# Designing a nanobody against an NAD(P)-binding protein from Leotiomyceta

The target is an NAD(P)-binding protein from Leotiomyceta, or possibly one domain of it: MSSNTVVLITGASRGIGLGLTKSYLFRPNHIVIATTRRASESLTSLTHDPTSTLIVLTLDPSSATSTSTAFATLSSYNVSHIDIVLANAGLLSMAVAPVSTVDPAAVLEHFNVNTLGALHAFQSAWPFLRKAKAPKFVLLGSVLASIGGVEKRPVPLNAYGAGKVGAHYLVRKIHVENEGLVAFVVDPGRVASEGGKEAAKAFGLPEPPVSVQQSVDFIMAEIDKSTREQTGGRFVSIEGKDWEW

The starting nanobody, numbered sequentially along its chain: QVQLQESGGGLVQAGGSLTLSCAVSGLKSSYSTIGWFRQAPGKEREFVAAISLSGGSTYYTDSVKGRFTISRDNAKNTVFLQMNSLKPEDTAVYYCAAGVMIWGGGVDEPGGYDYWGQGTQVTVSS

Modelled complex:
């Protein structure tokens, strides 16, 4: 008797999200739900294992109503549970400024997309996660939003850090509140996505050292191995150690 | 193009002093960090000291605290490592490195640094 593994990936039209979508679709017996803000030819043209299915949802992660409305359509696809949610949608602006001069509007924009976007995804997915046998909620996070590590990272990506740290906090609470759920944060590293390459050029950096596929392989391996006891509530990194929160 | 050139290495007796210099060119961001790392034969490259160019914050590994001082000139073109009370275990090739954005483990991890010099040998004889 076969059953499908149901994986939902937010921010799936490019970068790590597209790579995750593609790699899960190569696995047999998967339903992959990919979310995007706008129609995406990159998603709709993906090939996949003949036993696996792609569902594309359009939603605005900063809008609770847009997110809940999109999830309500899953019943029309006969989807009643979700095994894995990958909360990957996010915003990283290369607006570098110390706290004394950072633009409050940029902080709010990052908070709306990165923190509230993760909250909206969790709240809308929760009824589906509760019906899975071994549900997992995984946030794509970043060491740049670590509070405990700020002294070691002097570059002032403060709009991003302040706007993302709320999502890290929320995953810790999700873990504590839900004994049947594996919930953790994974930092994918500095990834050579199109956005990562553009950011590197803007700062005069060499290309990012982690390929999209290396990051995807790492994330999927961590999810496959994850348990509540070993992985839940942790901040896992591609560098082989947990980050300080 | 960013370039880093170390100088000031050499042979010195235990208890002696050396000053290493790192000449930095092509580095455009004032938020960059300059670090010193060292590698003894058969060992991995280890962190020694770093200085943030924007705030002047300094960082040291425990084994060199109180003996080594990192500093920079007013034009921020040269970073210095003053090494006092040298011990034979300080013998290594010393590398200067620049990190425009310190990603990952922080200023004390080599993976956060984007550009590296060729190294200068420091030998401390007993």
């Amino acid at each position: 008797m076969s059953s499908n593994t149901v994986v939902l990936i937010t921010g799936a039209s490019r970068g790590i999200g597209l790579g995750l979508t593609k790699s899960y679709l190569f696995r047999p017996n998967h339903i992959v739900i990919a979310t995007t803000r706008r129609a995406s030819e990159s998603l709709t043209s993906l090939t996949h294992d003949p036993t696996s299915t792609l569902i594309v949802l359009t939603l605005d992660p900063s809008s609770a109503t847009s997110t809940s409305t999109a999830f309500a359509t899953l019943s029309s696809y006969n989807v009643s549970h979700i095994d894995i949610v990958l909360a990957n949608a996010g915003l990283l602006s290369m607006a570098v400024a110390p706290v004394s001069t950072v633009d409050p509007a940029a902080v709010l924009e990052h908070f709306n997309v990165n923190t509230l976007g993760a909250l909206h995804a969790f709240q809308s997915a929760w009824p589906f996660l509760r019906k899975a046998k071994a549900p997992k909620f995984v946030l794509l996070g970043s060491v740049l939003a670590s509070i405990g590590g700020v002294e070691k990272r002097p570059v002032p990506l403060n709009a991003y850090g302040a706007g993302k740290v709320g999502a890290h906090y929320l995953v810790r609470k999700i873990h504590v509140e839900n004994e049947g759920l594996v919930a953790f944060v994974v930092d994918p590293g500095r990834v050579a996505s199109e956005g990562g390459k553009e950011a590197a050029k803007a700062f005069g950096l060499p290309e990012p050292p982690v390929s999209v596929q290396q990051s995807v392989d790492f994330i999927m391996a961590e999810i496959d191995k994850s348990t509540r006891e070993q992985t839940g509530g942790r901040f896992v990194s591609i560098e082989g150690k947990d980050w300080e929160w | 193009q960013v370039q880093l050139q170390e100088s000031g290495g050499g042979l010195v007796q235990a208890g002696g002093s050396l000053t290493l210099s790192c000449a930095v060119s092509g580095l455009k961001s004032s938020y960059s960090t300059i670090g010193w790392f060292r590698q003894a034969p058969g060992k991995e490259r280890e962190f020694v000291a770093a200085i943030s160019l924007s705030g002047g914050s300094t960082y040291y590994t425990d084994s060199v605290k109180g003996r080594f001082t990192i500093s920079r000139d007013n034009a921020k073109n040269t970073v210095f490592l003053q090494m006092n009370s040298l011990k034979p275990e300080d013998t290594a090739v010393y590398y200067c490195a620049a990190g425009v954005m310190i990603w990952g483990g922080g200023v004390d991890e080599p993976g956060g640094y984007d550009y590296w010099g060729q190294g200068t040998q420091v030998t401390v004889s007993s």

All structures and binding effects here are computed, and none has been measured.

## Y31R and V100I

With Y31R and V100I, predicted binding comes out weaker than for the parent, the best design so far. In the parent, Y31 in CDR1 rests against the target's V96 and P156, and V100 in CDR3 against its F203 and L205. The variant cannot be placed reliably, so its contacts are unknown. Arginine may be a poor match for a nonpolar patch, or isoleucine may crowd its neighbors.

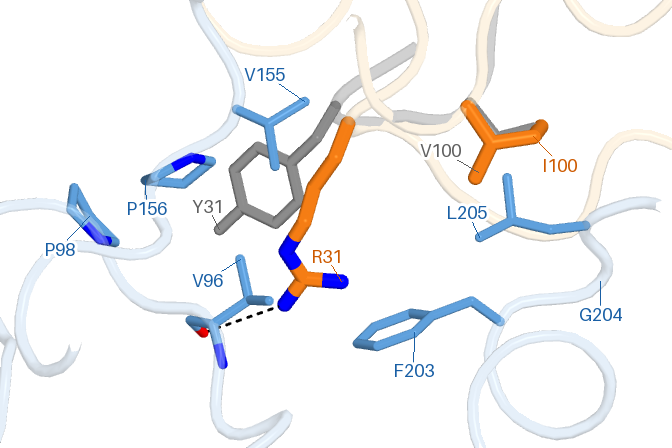
Y31R and V100I near target V96, P156, F203 and L205, with old side chains gray, new ones orange and target residues blue. These views use one predicted model apiece and draw its polar contacts as dashes; the text counts only contacts that most of the models share.

## Y59F and I102P

The variant with Y59F and I102P has about the same predicted affinity as the parent. In CDR2, Y59 hydrogen bonds to the backbone of target E151, while phenylalanine, lacking the hydroxyl, only grazes that residue. Both isoleucine and proline at 102 in CDR3 brush the target's K152 to P154 stretch. The Y59 bond looks dispensable, but neither change is kept.

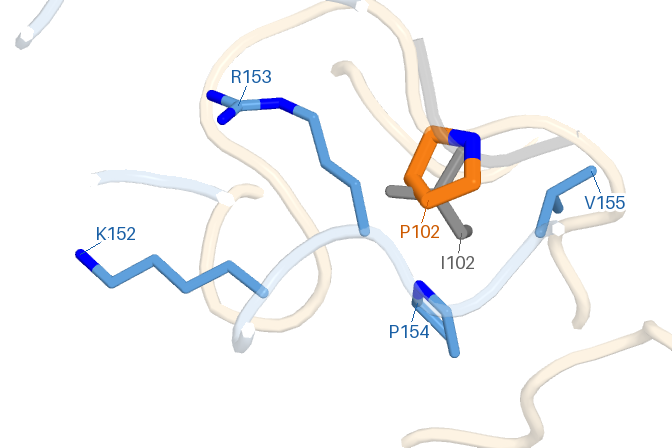
I102P beside target K152, R153, P154 and V155.

## I102V and G105F

In the presence of I102V and G105F, modelled binding appears unaffected. V102 settles against target V155, L157 and F203, and F105 leans on target E239, which glycine hardly reached. Meanwhile, the binder's M101 gives up target F203 and L205, and its W103 leaves target L144. CDR3 seems to trade one set of hydrophobic contacts for another, and the parent stays.

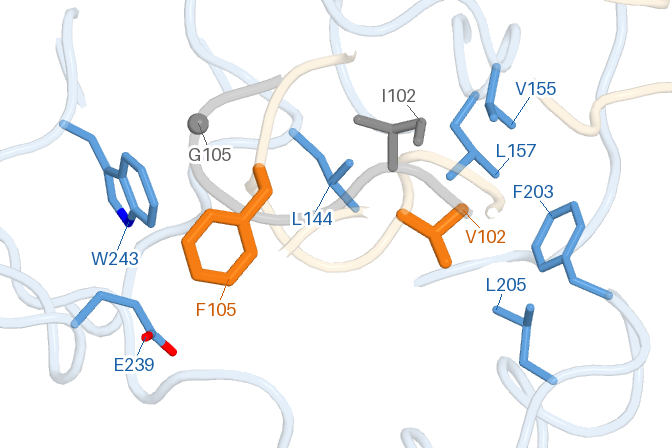
I102V and G105F near target V155, L157, F203 and E239, with the old binder laid onto the new pose.

## G105A and Y115S

With G105A and Y115S, binding is predicted to be weaker than for the parent. Y115 in CDR3 hydrogen bonds to the backbone of target G204 and lies against P206, whereas G105 makes only glancing contacts. The variant has no dependable pose. Since position 105 has just accommodated phenylalanine, losing the ring at 115 is the likelier cause, though the changes are not tested separately.

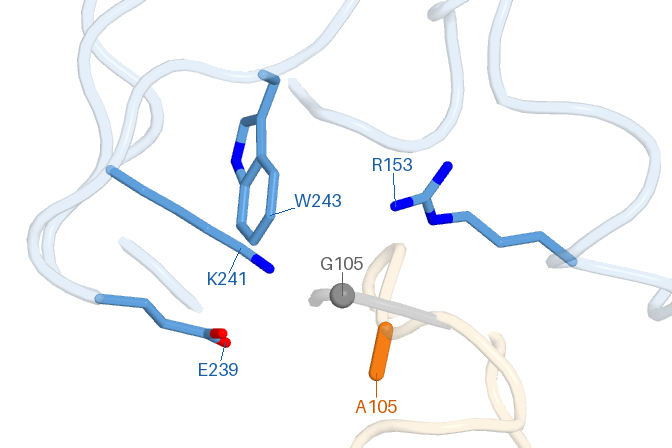
G105A near target R153, E239, K241 and W243, with the variant laid onto the earlier design's pose.

## I102T and Y115R

Combining I102T and Y115R gives a large loss in predicted affinity. Threonine puts a hydroxyl where I102 skims target K152 to P154, and arginine replaces the ring that meets target G204 and P206. Again, the model cannot settle on a pose. Arginine might be unwelcome near the target's positive R190, but no contacts are available to support that inference.

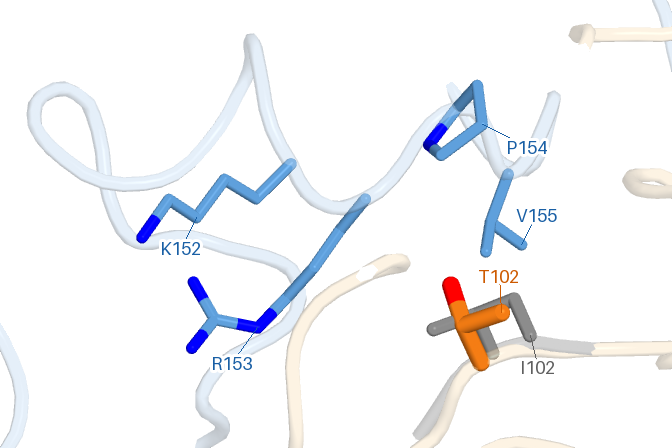
I102T beside target K152, R153, P154 and V155.

## V107L and G111K

In the presence of V107L and G111K, both in CDR3, predicted binding appears enhanced. Like valine, L107 makes a backbone-to-backbone hydrogen bond with target K152 and nestles against K152 and P154. Position 111 has no lasting target contact before or after, and the binder's Y59 loses its bond to target E151. Leucine may fill the space better, but the contacts do not explain the gain. This variant becomes the parent.

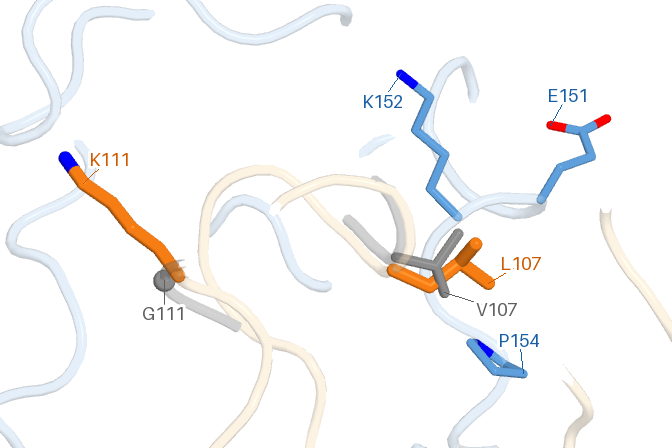
V107L and G111K, shown with target E151, K152 and P154.

## K28F and Y115F

With K28F and Y115F, computed binding comes out about equal to the parent's. In CDR1, F28 lies against target F203 and G204, which lysine only brushed. F115 loses the hydrogen bond to target G204 but keeps P206 and also meets L205. Set beside the serine and arginine variants, this suggests that the ring at 115 matters more than its hydroxyl, although F28 could be offsetting a loss. Neither change carries forward.

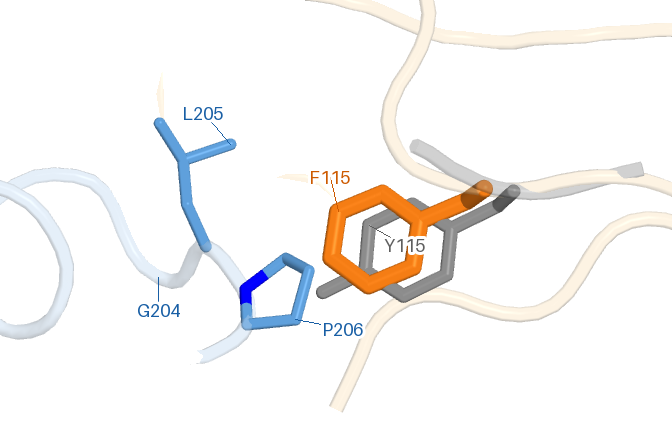
Y115F beside target G204, L205 and P206.

## Y31F, G105S and G106D

The variant carrying Y31F, G105S and G106D loses predicted affinity. F31 keeps target V96 but lets go of P156, and S105 remains at the fringe of the interface. D106 forms salt bridges with target R153 and K241, where glycine offered almost nothing.

Elsewhere, the binder's G104 loses its backbone hydrogen bond to target R153, and its D114 loses a salt bridge to target R190. Replacing neighboring glycines may reshape CDR3 at a cost the new charge pairs cannot repay.

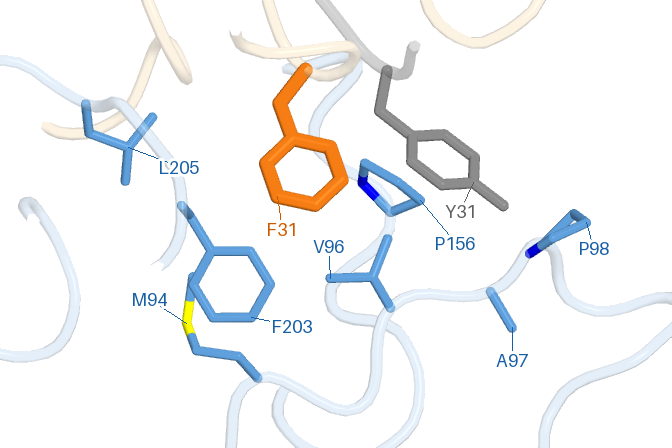
Y31F near target V96, P156, F203 and L205.

## I102D and G104K

In the presence of I102D and G104K, modelled binding appears diminished. Position 102 goes from light contact to a salt bridge with target R190 and a backbone hydrogen bond to R153. However, K104 loses glycine's bond to target R153 and brings a positive charge close to R190. The binder's M101 also leaves target M94, V155 and L157. Repulsion and lost hydrophobic contact plausibly outweigh the new bonds.

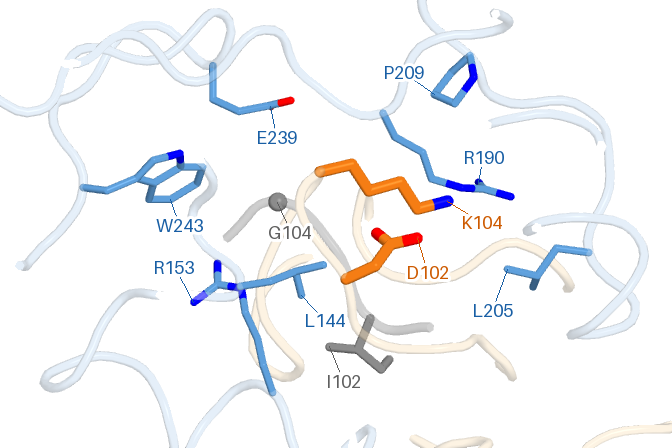
I102D and G104K near target L144, R153, R190 and L205.

## G106E and L107I

With G106E and L107I, predicted binding is weaker than for the parent. E106 forms salt bridges with target K152 and K241, while I107 preserves leucine's contacts with target K152 and P154. As in the G106D variant, the binder's D114 parts from target R190. An acid at 106 may pull the loop away from a better arrangement, though isoleucine's different shape could also contribute.

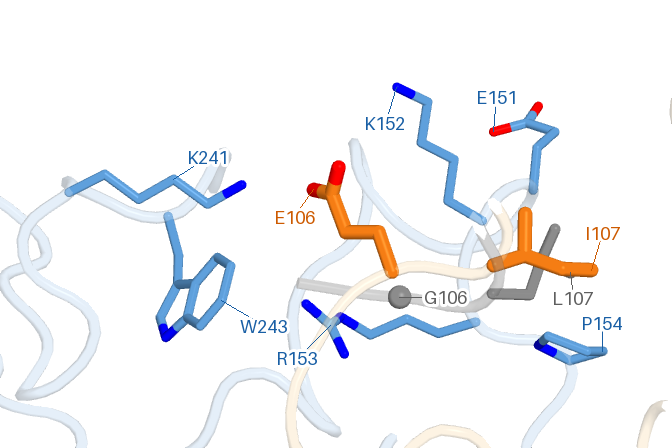
L107I and G106E near target K152, R153, P154 and K241.

## S32A, S52D and S57R

Together, S32A, S52D and S57R give a large gain in predicted affinity. Position 32 in CDR1 makes no steady target contact as either residue. In CDR2, D52 sits against target P154 as serine did, and R57 comes just within reach of target E151.

Other contacts shift as well. The binder's S29 gains target F203 and its V100 gains V155, while its M101 moves from target M94, V155 and L157 to R153. The new charges may complement the target's E151 to R153 stretch, but neither forms a salt bridge, and no single change can take the credit. All three carry forward into the new parent.

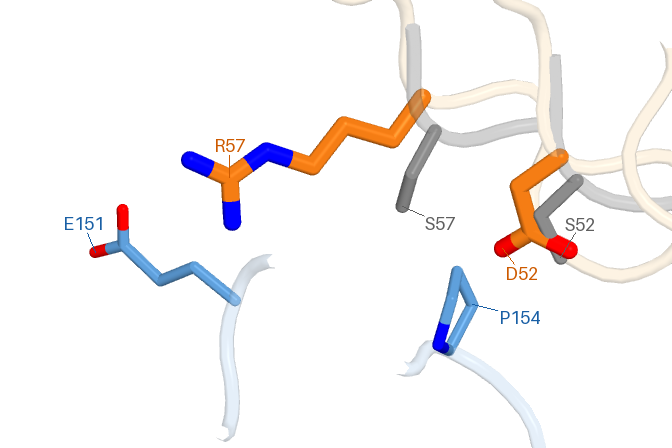
S52D and S57R beside target E151 and P154.

## V100L and L107V

In the presence of V100L and L107V, computed binding appears diminished. L100 touches the same target residues as valine, namely V155, F203 and L205, and V107 retains target K152 and P154. The binder's S29 loses target F203. A bulkier residue at 100 may nudge CDR1 away, or reverting 107 may undo an earlier benefit, but the contacts are too similar to decide.

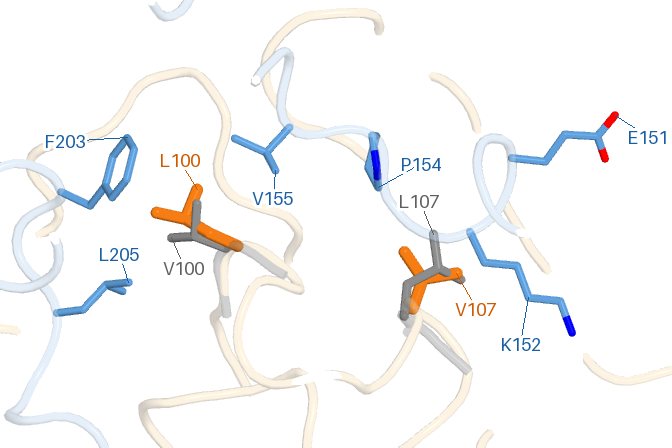
V100L and L107V near target K152, P154, V155, F203 and L205.

## D52M and V100P

With D52M and V100P, binding is expected to be weaker than for the parent. M52 still rests on target P154 but carries no charge. P100 keeps only target L205, giving up V155 and F203, and the binder's I102 also loses V155. Thinner coverage of this hydrophobic patch is a plausible cause, as is removal of the aspartate.

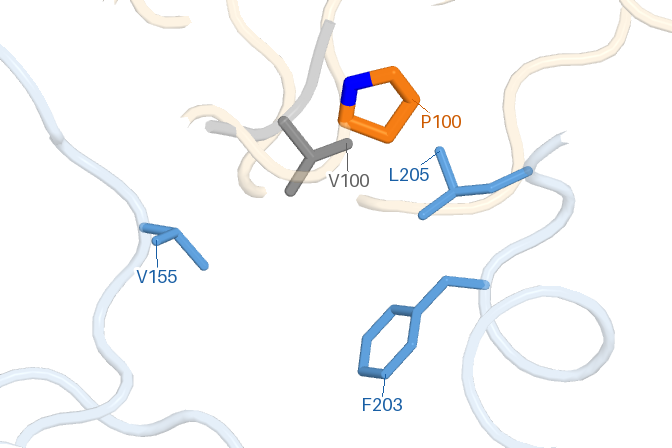
V100P beside target V155, F203 and L205.

## D52N and G106E

Pairing D52N with G106E brings a large drop in predicted affinity. N52 keeps the contact with target P154. E106 forms salt bridges with target R153 and K241, while the binder's G104 loses its backbone bond to R153. Once more, an acid at 106 gains charge partners as an existing interaction disappears. Neutralizing D52 may add to the cost, although its share cannot be separated.

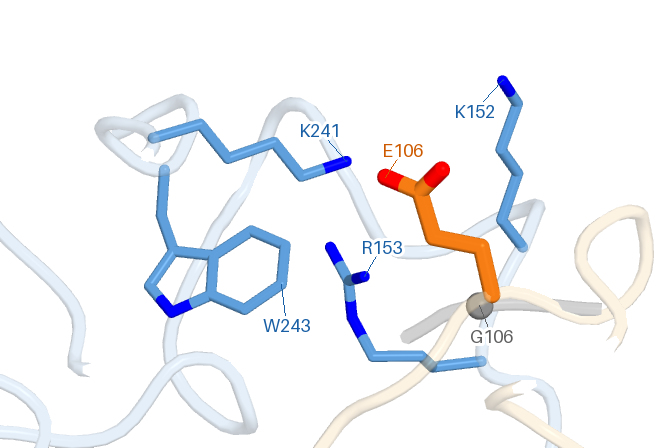
G106E near target K152, R153, K241 and W243.

## The overall best design

The best design carries S32A, S52D, S57R, V107L and G111K. Its predicted binding is far better than the starting nanobody's, and its modelled interface is moderately confident.

Its sequence is: QVQLQESGGGLVQAGGSLTLSCAVSGLKSSYATIGWFRQAPGKEREFVAAIDLSGGRTYYTDSVKGRFTISRDNAKNTVFLQMNSLKPEDTAVYYCAAGVMIWGGGLDEPKGYDYWGQGTQVTVSS

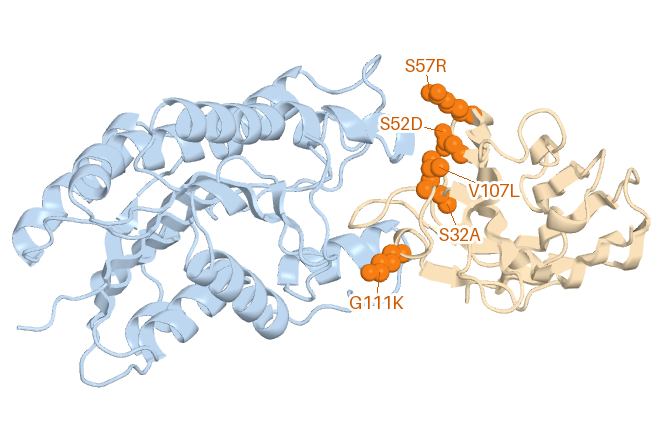
The whole final complex, with the target pale blue, the binder pale orange and side chains that differ from the start as orange spheres.

## What this target wants from a binder

The predictions favor an interface carried mainly by CDR3, with hydrophobic side chains covering the target's V155, L157, F203 and L205. In the best design, the binder's V100 and I102 do this, while W103 lies against target R190, G196, A200 and P208. Aromatic rings are favored at 115, against target L205 and P206, and at 31, where tyrosine meets target V96 and P156.

Along the target's K152 to P154 stretch, the models favor backbone hydrogen bonds from binder residues 103 to 105 and 107, with glycines at 104 to 106 and leucine at 107. The binder's acidic D108, E109 and D114 pair with target K152, K241 and R190, respectively. A32, D52 and R57 are best kept as a group, as are L107 and K111.

The predictions argue against acids at 106, lysine at 104, polar residues at 102, loss of the ring at 115, and replacement of V100 or D52. Each was tested only alongside other changes, so these cautions are inferences. Above all, an added salt bridge is not enough: variants that gain one while disturbing existing backbone bonds, charge pairs or hydrophobic contacts are repeatedly predicted to bind less well.